Researcher: The target is MLP-like protein 328 (MLP328) from Arabidopsis thaliana: MATSGTYVTEVPLKGSAEKHYKRWRSENHLFPDAIGHHIQGVTIHDGEWDSHGAIKIWNYTCDGKPEVFKERREIDDENMAVTFRGLEGHVMEQLKVYDVIFQFIQKSPDDIICKITMIWEKQNDDMPEPSNYMKFVKSLAADMDDHVLKA

The starting binder is an antibody Fv, with its heavy chain (HC) and light chain (LC) each numbered sequentially: VH: EVQLVQSGAEVKKPGSSVKVSCKASGYEFRNYAIGWVRQAPGQGLEWMGWILPVFGTAEYAQKFQGRVTITADESTTTAYMELSGLTSDDTAVYYCARYNDKRWAMDVWGQGTTVTVSS VL: EIVLTQSPDFQSVTPKEKVTITCRASQSIFKYLHWYQQKPDQPPKLLIKFASQSFSGVPSRFSGSGSGTDFTLTINGLEAEDAGTYYCHQSYRLPYTFGPGTKVDIK

Folding the sequences together gives this model.
């Protein structure tokens, strides 16, 4: 029996929802400088850095292990949300569905939240739930906060 | 230690194919891309394509699209590059190289495989 | 695809002098630019990654700088063993590309 689910969490951030959204929507090339202990490289496979439907390949470290991930993104400017849809990588050996939505919501002039939604389905019943990947993406959002504030 | 060891030199006739192997050791093969680069005599470096073994799919430079096939075998930790429809313009040294997980630089190179295409 | 150009094509340089090699990209590649050295009859070796980061074991006389479209490799105090050809390489977007190379000889 295949097992699937949806994780949702909120990460409190500071400053401007638009600036945080721009970083995740359009400026992924800055991630290795900003959060290089998590993200070591990003390269364009297809499209541009800021294109809806662009495909990018990520080098990252999750739980001390190097992994590689290929995703196609969807951009929703009206809701300041970007969706990363999993195509290939270490995570796709565990999951047949792995979609992560980052939405940036302004709560007050200086306070925002990043709402992270992870839609997943296991490759098979023997695979673990992706709680480690949820912890990982939460840490990306949290650690990127300082870099966006300084910019 | 990280090593890439390539198959030996080859002499080929025009119109044939060549398949060069690149045996990797000393690291987790599936986690790092292997790129293929060639260099004709007296010429510069030319990127041909790459493969990430965990993906199982390759990407190619436009010039080689349709003539080159790059594959990886995780069980033998070996990458392969096959070039078909050879002409004298394909005479070159062919290198494999590993992409570092930092910034996608090529940090380890094979020793090179000389392919000579002559009639 | 992203075109890299290099200048000059060739330099003949007296030992101990400064060598400057430039690489220009057809579009911004931020810092995703790497430098390689190739000595005669050898495979290339990585010198500088990500525009300015020295690779392990590279002598301090080698340095890189630049961002965006314009990049420089500098050899500050050329040694005889530095003769060879220097290539830039971008990893900003697939397909990746190399510059045409700069040959450096000892005068």
């Amino acid at each position: 029996m295949a097992t699937s689910g949806t994780y949702v969490t909120e990460v409190p951030l500071k400053g401007s929802a638009e600036k945080h959204y721009k970083r995740w929507r359009s400026e992924n090339h800055l991630f290795p400088d900003a959060i290089g202990h998590h993200i070591q490289g990003v390269t364009i496979h297809d499209g541009e850095w800021d294109s809806h439907g662009a495909i990018k390949i990520w080098n990252y470290t999750c739980d001390g292990k190097p992994e590689v991930f290929k995703e196609r993104r969807e951009i929703d400017d009206e809701n300041m949300a970007v969706t990363f849809r999993g195509l290939e990588g270490h995570v796709m050996e565990q999951l047949k569905v792995y979609d992560v939505i980052f939405q940036f919501i302004q709560k007050s002039p200086d306070d925002i939240i990043c709402k992270i939604t992870m839609i997943w389905e296991k490759q098979n019943d023997d695979m673990p739930e992706p709680s480690n990947y949820m912890k990982f993406v939460k840490s990306l959002a949290a650690d990127m906060d300082d870099h966006v504030l300084k910019a | 230690e990280v090593q890439l060891v390539q198959s030996g030199a080859e002499v080929k006739k025009p119109g044939s194919s060549v398949k060069v192997s690149c045996k990797a050791s000393g690291y987790e093969f599936r986690n790092y891309a292997i790129g293929w680069v060639r260099q004709a005599p007296g010429q510069g470096l030319e990127w041909m394509g790459w493969i990430l073994p965990v993906f199982g799919t390759a990407e190619y430079a436009q010039k080689f699209q349709g003539r080159v096939t790059i594959t990886a075998d995780e069980s033998t930790t070996t990458a392969y590059m096959e070039l078909s429809g050879l002409t004298s313009d394909d005479t070159a040294v062919y290198y494999c190289a590993r992409y570092n997980d930092k910034r996608w630089a090529m940090d380890v190179w094979g020793q090179g495989t000389t392919v000579t295409v002559s009639s | 695809e992203i075109v890299l150009t290099q200048s000059p094509d060739f330099q003949s340089v007296t030992p101990k002098e400064k060598v400057t090699i430039t690489c220009r990209a057809s579009q911004s590649i931020f810092k995703y630019l790497h430098w390689y050295q190739q000595k005669p009859d050898q495979p290339p070796k990585l010198l500088i990654k990500f525009a300015s980061q020295s690779f392990s074991g590279v002598p301090s006389r080698f340095s890189g700088s630049g961002s965006g479209t314009d990049f420089t490799l500098t050899i500050n105090g050329l040694e005889a063993e530095d003769a060879g050809t220097y290539y830039c390489h971008q990893s900003y977007r697939l397909p990746y590309t190399f510059g045409p190379g700069t040959k450096v000889d000892i005068k």

Where does it sit?

Modeller: Across the target's strands around Gln40 to His45, Ile57 and Val68, with helical patches at His29 to Asp33 and His90 to Glu93, and a loop carrying Glu48. All structures and binding changes here are computed, with none confirmed by measurement.

Researcher: With the start as our baseline, would it bind better or worse after HC Asn31Thr/Lys102Ser/Trp104Met?

Modeller: Neither; predicted binding is similar, so the baseline stays. HC Thr31 keeps the hydrogen bond to target His90 and adds packing there and on Pro66. However, HC Ser102 only grazes target Gln40, and HC Met104 loses the indole's packing on target Gly41, Thr43, Ile57 and Asn59. Gains and losses may cancel.

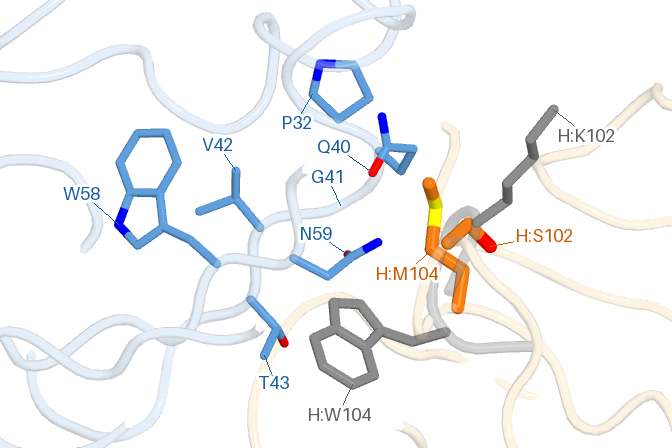
HC Trp104Met/Lys102Ser near target Gln40, Gly41, Thr43 and Asn59, with old side chains gray, new ones orange and target residues blue. These views use one predicted model apiece and draw its polar contacts as dashes; the text follows the consensus of the predictions, so the two can differ.

Researcher: Does HC Val54Glu/LC Ser91Leu/LC Tyr96Leu damage the interface?

Modeller: Yes, binding is predicted to suffer, so we keep the baseline. HC Glu54 packs more widely than valine but brings a negative charge near target Glu93. LC Leu96 loses tyrosine's hydrogen bond and packing with target Thr43, while LC Leu91 keeps its backbone bond there. Repulsion and the missing tyrosine could both contribute.

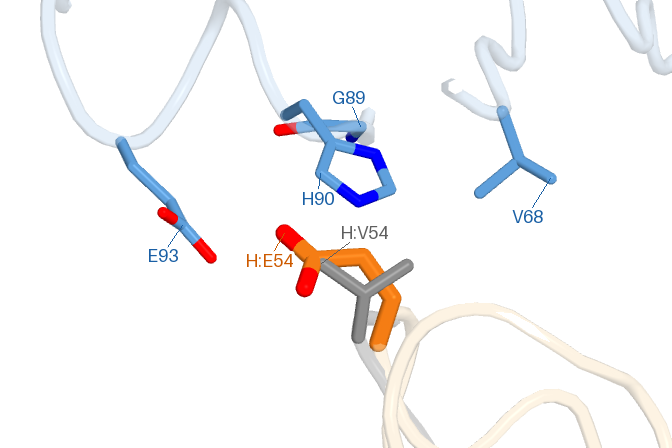
HC Val54Glu with target Val68, Gly89, His90 and Glu93.

Researcher: If we introduce HC Val54His/HC Arg103Gly/LC Leu94Asp, should the binder improve?

Modeller: No, expect a steep decline; the baseline stands. The variant cannot be placed reliably, so its contacts are unknown. Previously, HC Val54 and LC Leu94 rest against target His90 and His45 respectively, and HC Arg103 pairs with target Asp33. HC Arg103 and LC Leu94 also bond backbone to backbone with the target, which flexible glycine and charged aspartate might disturb.

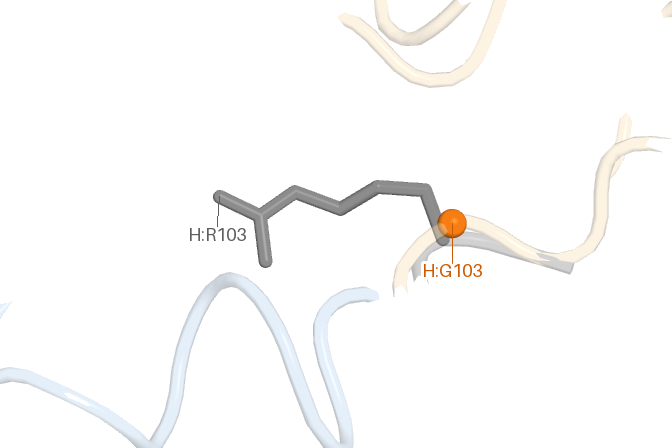
HC Arg103Gly, with the old binder laid onto the new pose.

Researcher: Summarise the binding consequence of HC Val54Ile/Asn100Gly/Asp101Pro.

Modeller: Enhanced binding is predicted, making this the new baseline. HC Ile54 extends valine's packing from target His90 to Glu93 without adding charge. HC Gly100 stays peripheral, while HC Pro101 turns a glancing contact into a backbone hydrogen bond with target Asn59, perhaps by reshaping the loop. HC Thr57 loses its bond to target Glu88. No single swap can take the credit.

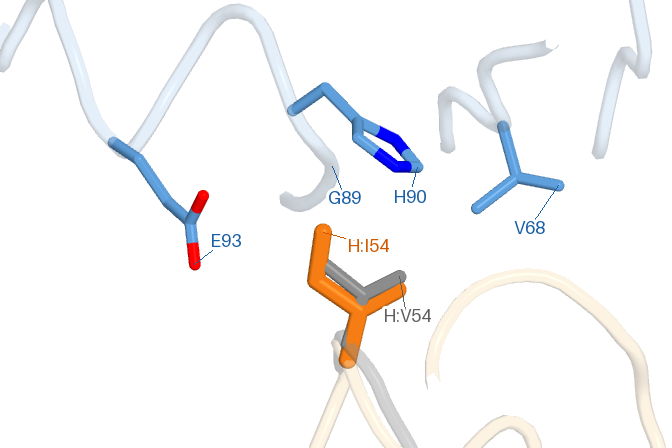
HC Val54Ile with target Val68, Gly89, His90 and Glu93.

Researcher: Estimate whether HC Arg103Ile improves, impairs or maintains binding.

Modeller: It is expected to maintain it, and the baseline keeps arginine. Isoleucine gives up contacts with target Pro32 and Asp33 but preserves the backbone pairing with Gln40, while HC Trp104 gains packing on target Val42 and Trp58. The backbone may matter more here than the charge.

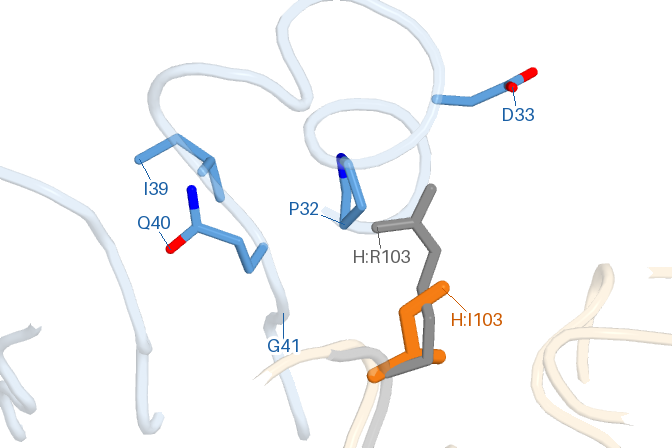
HC Arg103Ile with target Pro32, Asp33 and Gln40.

Researcher: Does HC Pro101Asp/LC Arg93Leu improve or worsen binding?

Modeller: It greatly worsens predicted binding, so neither swap is kept. No dependable arrangement emerges. HC Pro101, whose backbone bonds to target Asn59, reverts to the starting residue. Leucine cannot reproduce LC Arg93's salt bridge to target Glu48 or its side-chain bond to the Gly47 backbone. Since the start tolerates HC Asp101, leucine is the likelier cause, though it is not isolated.

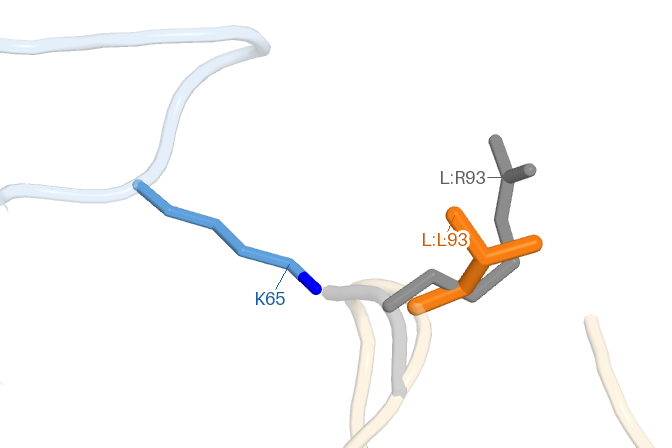
LC Arg93Leu with target Lys65, the old binder laid onto the new pose.

Researcher: Would binding be better or worse after LC Arg93Lys?

Modeller: Neither, the prediction is similar, and the baseline stays. Lysine retains the packing on target Ile44, the bond to Gly47 and the salt bridge with Glu48, although LC Phe30 slips off target Leu30. Either long, positive side chain seems to serve.

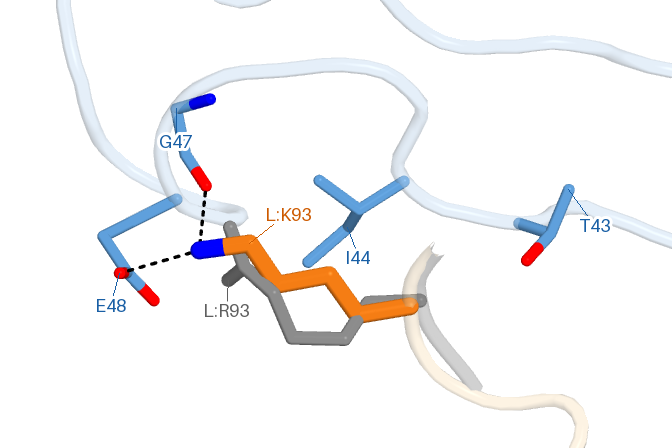
LC Arg93Lys with target Ile44, Gly47 and Glu48.

Researcher: Can you tell me whether LC Phe30Tyr damages the interface?

Modeller: It is predicted to benefit binding, and joins the baseline. The ring still lies against target His29 and Leu30, and now also touches Asp33 and hydrogen-bonds to it. As this swap comes alone, the added hydroxyl is the likely explanation.

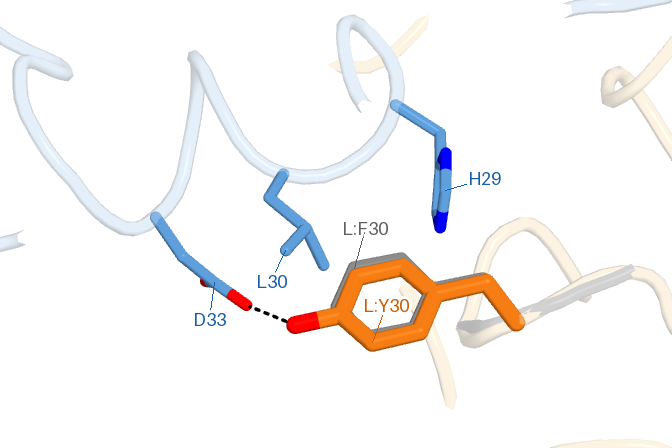
LC Phe30Tyr with target His29, Leu30 and Asp33.

Researcher: Should we expect improvement from LC Phe50Arg/Arg93Trp/Leu94Tyr?

Modeller: No, expect a large decline, leaving the baseline unchanged. The placement is too uncertain to read new contacts. The swaps remove LC Phe50's ring from target Asp33, take away the positive partner of target Glu48, and add bulk where LC Leu94 meets target His45. Lost charge pairing or crowding might be responsible.

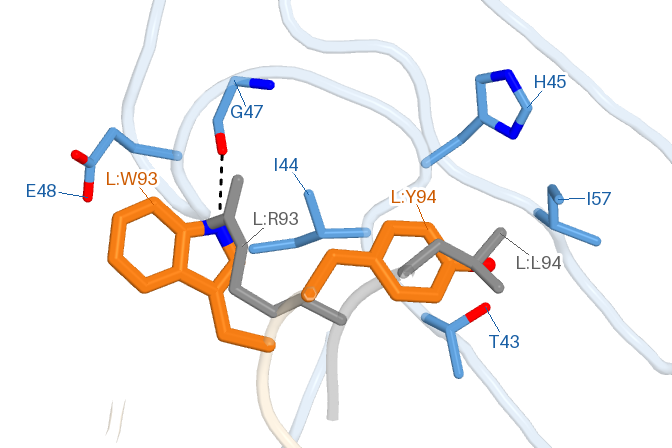
LC Arg93Trp/Leu94Tyr with target Ile44, His45, Gly47 and Glu48.

Researcher: What is the binding consequence of HC Trp104His/LC Phe50Asn?

Modeller: Essentially unaltered predicted binding, so the baseline holds. The smaller HC His104 keeps only target Thr43 from tryptophan's packing, and hydrogen-bonds to Asn59, which loses its bond to HC Pro101. LC Asn50 lets go of target Asp33, while HC Arg103 gains a salt bridge there, possibly compensating.

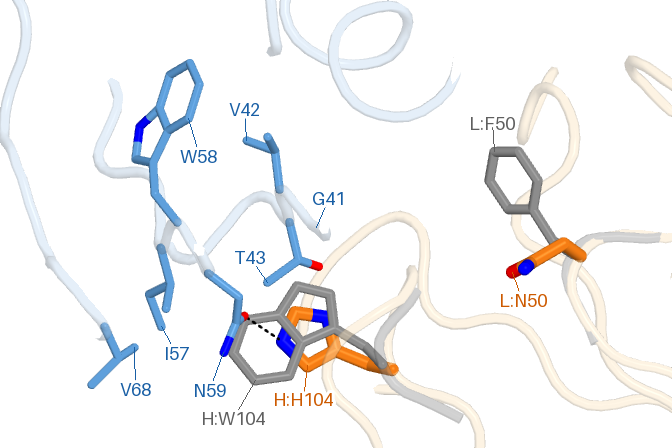
HC Trp104His/LC Phe50Asn with target Thr43, Ile57 and Asn59.

Researcher: Would HC Leu52Phe/HC Ile54Arg/LC Tyr30Trp improve, impair or maintain binding?

Modeller: It severely impairs modelled binding and is set aside. HC Phe52 adds target Ile57 to its Val68 contact, and HC Arg54 forms a salt bridge with target Glu93. However, LC Trp30 loses the hydrogen bond to target Asp33, and HC Pro101 and Arg103 lose bonds to target Asn59 and Gln40 respectively. Bulk may strain the fit, but these mixed contacts do not explain so large a drop.

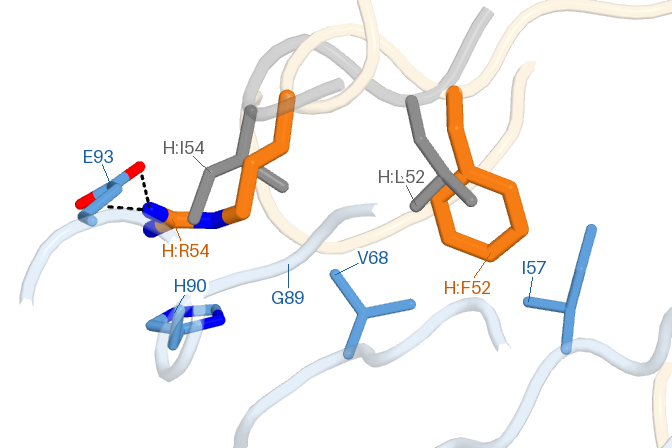
HC Ile54Arg/Leu52Phe with target Ile57, Val68, His90 and Glu93.

Researcher: Does HC Leu52Ile/Glu59Asp/Lys102Thr improve or worsen binding?

Modeller: It improves predicted binding and becomes the baseline. HC Ile52 reaches target Ile57 as well as Val68. The shorter HC Asp59 still hydrogen-bonds to target His45, but loses the packing there and the Lys70 salt bridge. HC Thr102 rests on target Gln40 as lysine does. A snugger hydrophobic fit is plausible, though the swaps are not separated.

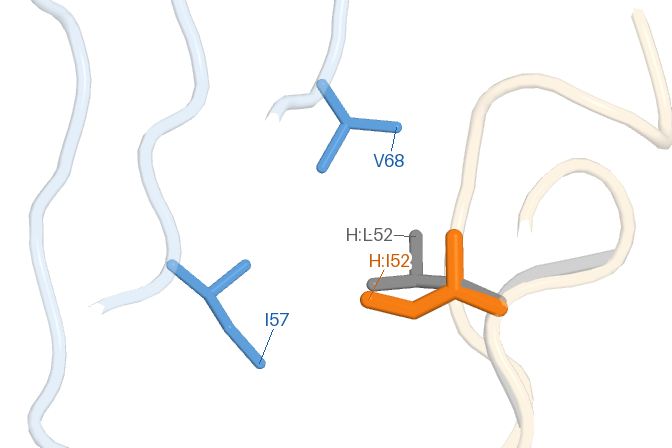
HC Leu52Ile with target Ile57 and Val68.

Researcher: Would it bind better or worse after HC Asn31Thr/LC Phe50Tyr/LC Tyr92Ser?

Modeller: Better, by prediction, and all three enter the baseline. HC Thr31 keeps the bond to target His90 and adds packing on Pro66, Glu67 and His90. LC Tyr50 adds a hydrogen bond to target Asp33. LC Ser92 loses tyrosine's contacts with target Trp49 but retains backbone bonds to Thr43 and Ile44. Together, the gains appear to outweigh the losses, which include hydrogen bonds to target Asn59 and His29.

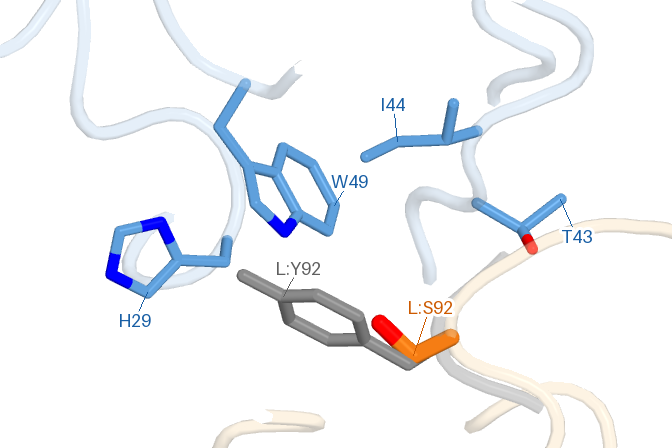
LC Tyr92Ser with target His29, Thr43, Ile44 and Trp49.

Researcher: Does LC Tyr30His/Ser91Thr damage the interface?

Modeller: No, binding is expected to hold, and the baseline stays. LC His30 keeps target His29 but trades Leu30 and Asp33 for Trp49. LC Thr91 preserves the backbone bond to target Thr43. A new hydrogen bond from LC Ser92 to target Trp49 may offset the one lost at Asp33.

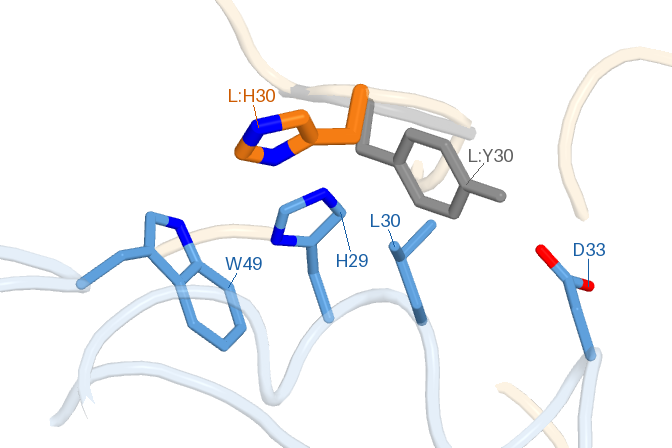
LC Tyr30His with target His29, Leu30, Asp33 and Trp49.

Researcher: Which design is best overall?

Modeller: The one combining the swaps of steps 4, 8, 12 and 13, predicted to bind far better than the start: VH: EVQLVQSGAEVKKPGSSVKVSCKASGYEFRTYAIGWVRQAPGQGLEWMGWIIPIFGTADYAQKFQGRVTITADESTTTAYMELSGLTSDDTAVYYCARYGPTRWAMDVWGQGTTVTVSS VL: EIVLTQSPDFQSVTPKEKVTITCRASQSIYKYLHWYQQKPDQPPKLLIKYASQSFSGVPSRFSGSGSGTDFTLTINGLEAEDAGTYYCHQSSRLPYTFGPGTKVDIK

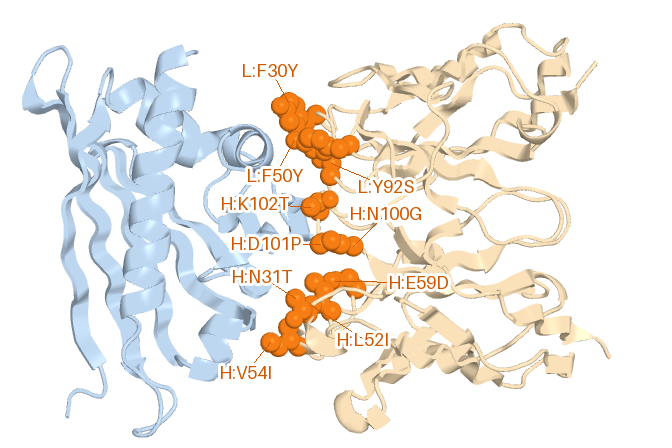
The final complex, with the target pale blue, the binder pale orange and side chains that differ from the start as orange spheres.

Researcher: What does this target want from a binder?

Modeller: The predictions favor backbone bonding to target Gln40, Thr43 and Ile44 through HC 103 and LC 91, 92 and 94, with some freedom of side chain at the first three. LC Tyr96 and HC Trp104 cover target Thr43, though the tryptophan appears replaceable.

Around target Ile57, Val68 and His90, they favor moderate, branched side chains, HC Thr31, Ile52 and Ile54, beside the broadly packed HC Phe55. Target Asp33 suits hydrogen-bonding tyrosines at LC 30 and 50 alongside LC Lys31. Target Glu93 pairs with HC Arg30, and target Glu48 with arginine or lysine at LC 93.

They disfavor designs that remove that LC 93 charge, put charged residues at HC 54 or glycine at HC 103, or replace LC Leu94 or Tyr96, although each of these warnings rests on combined swaps.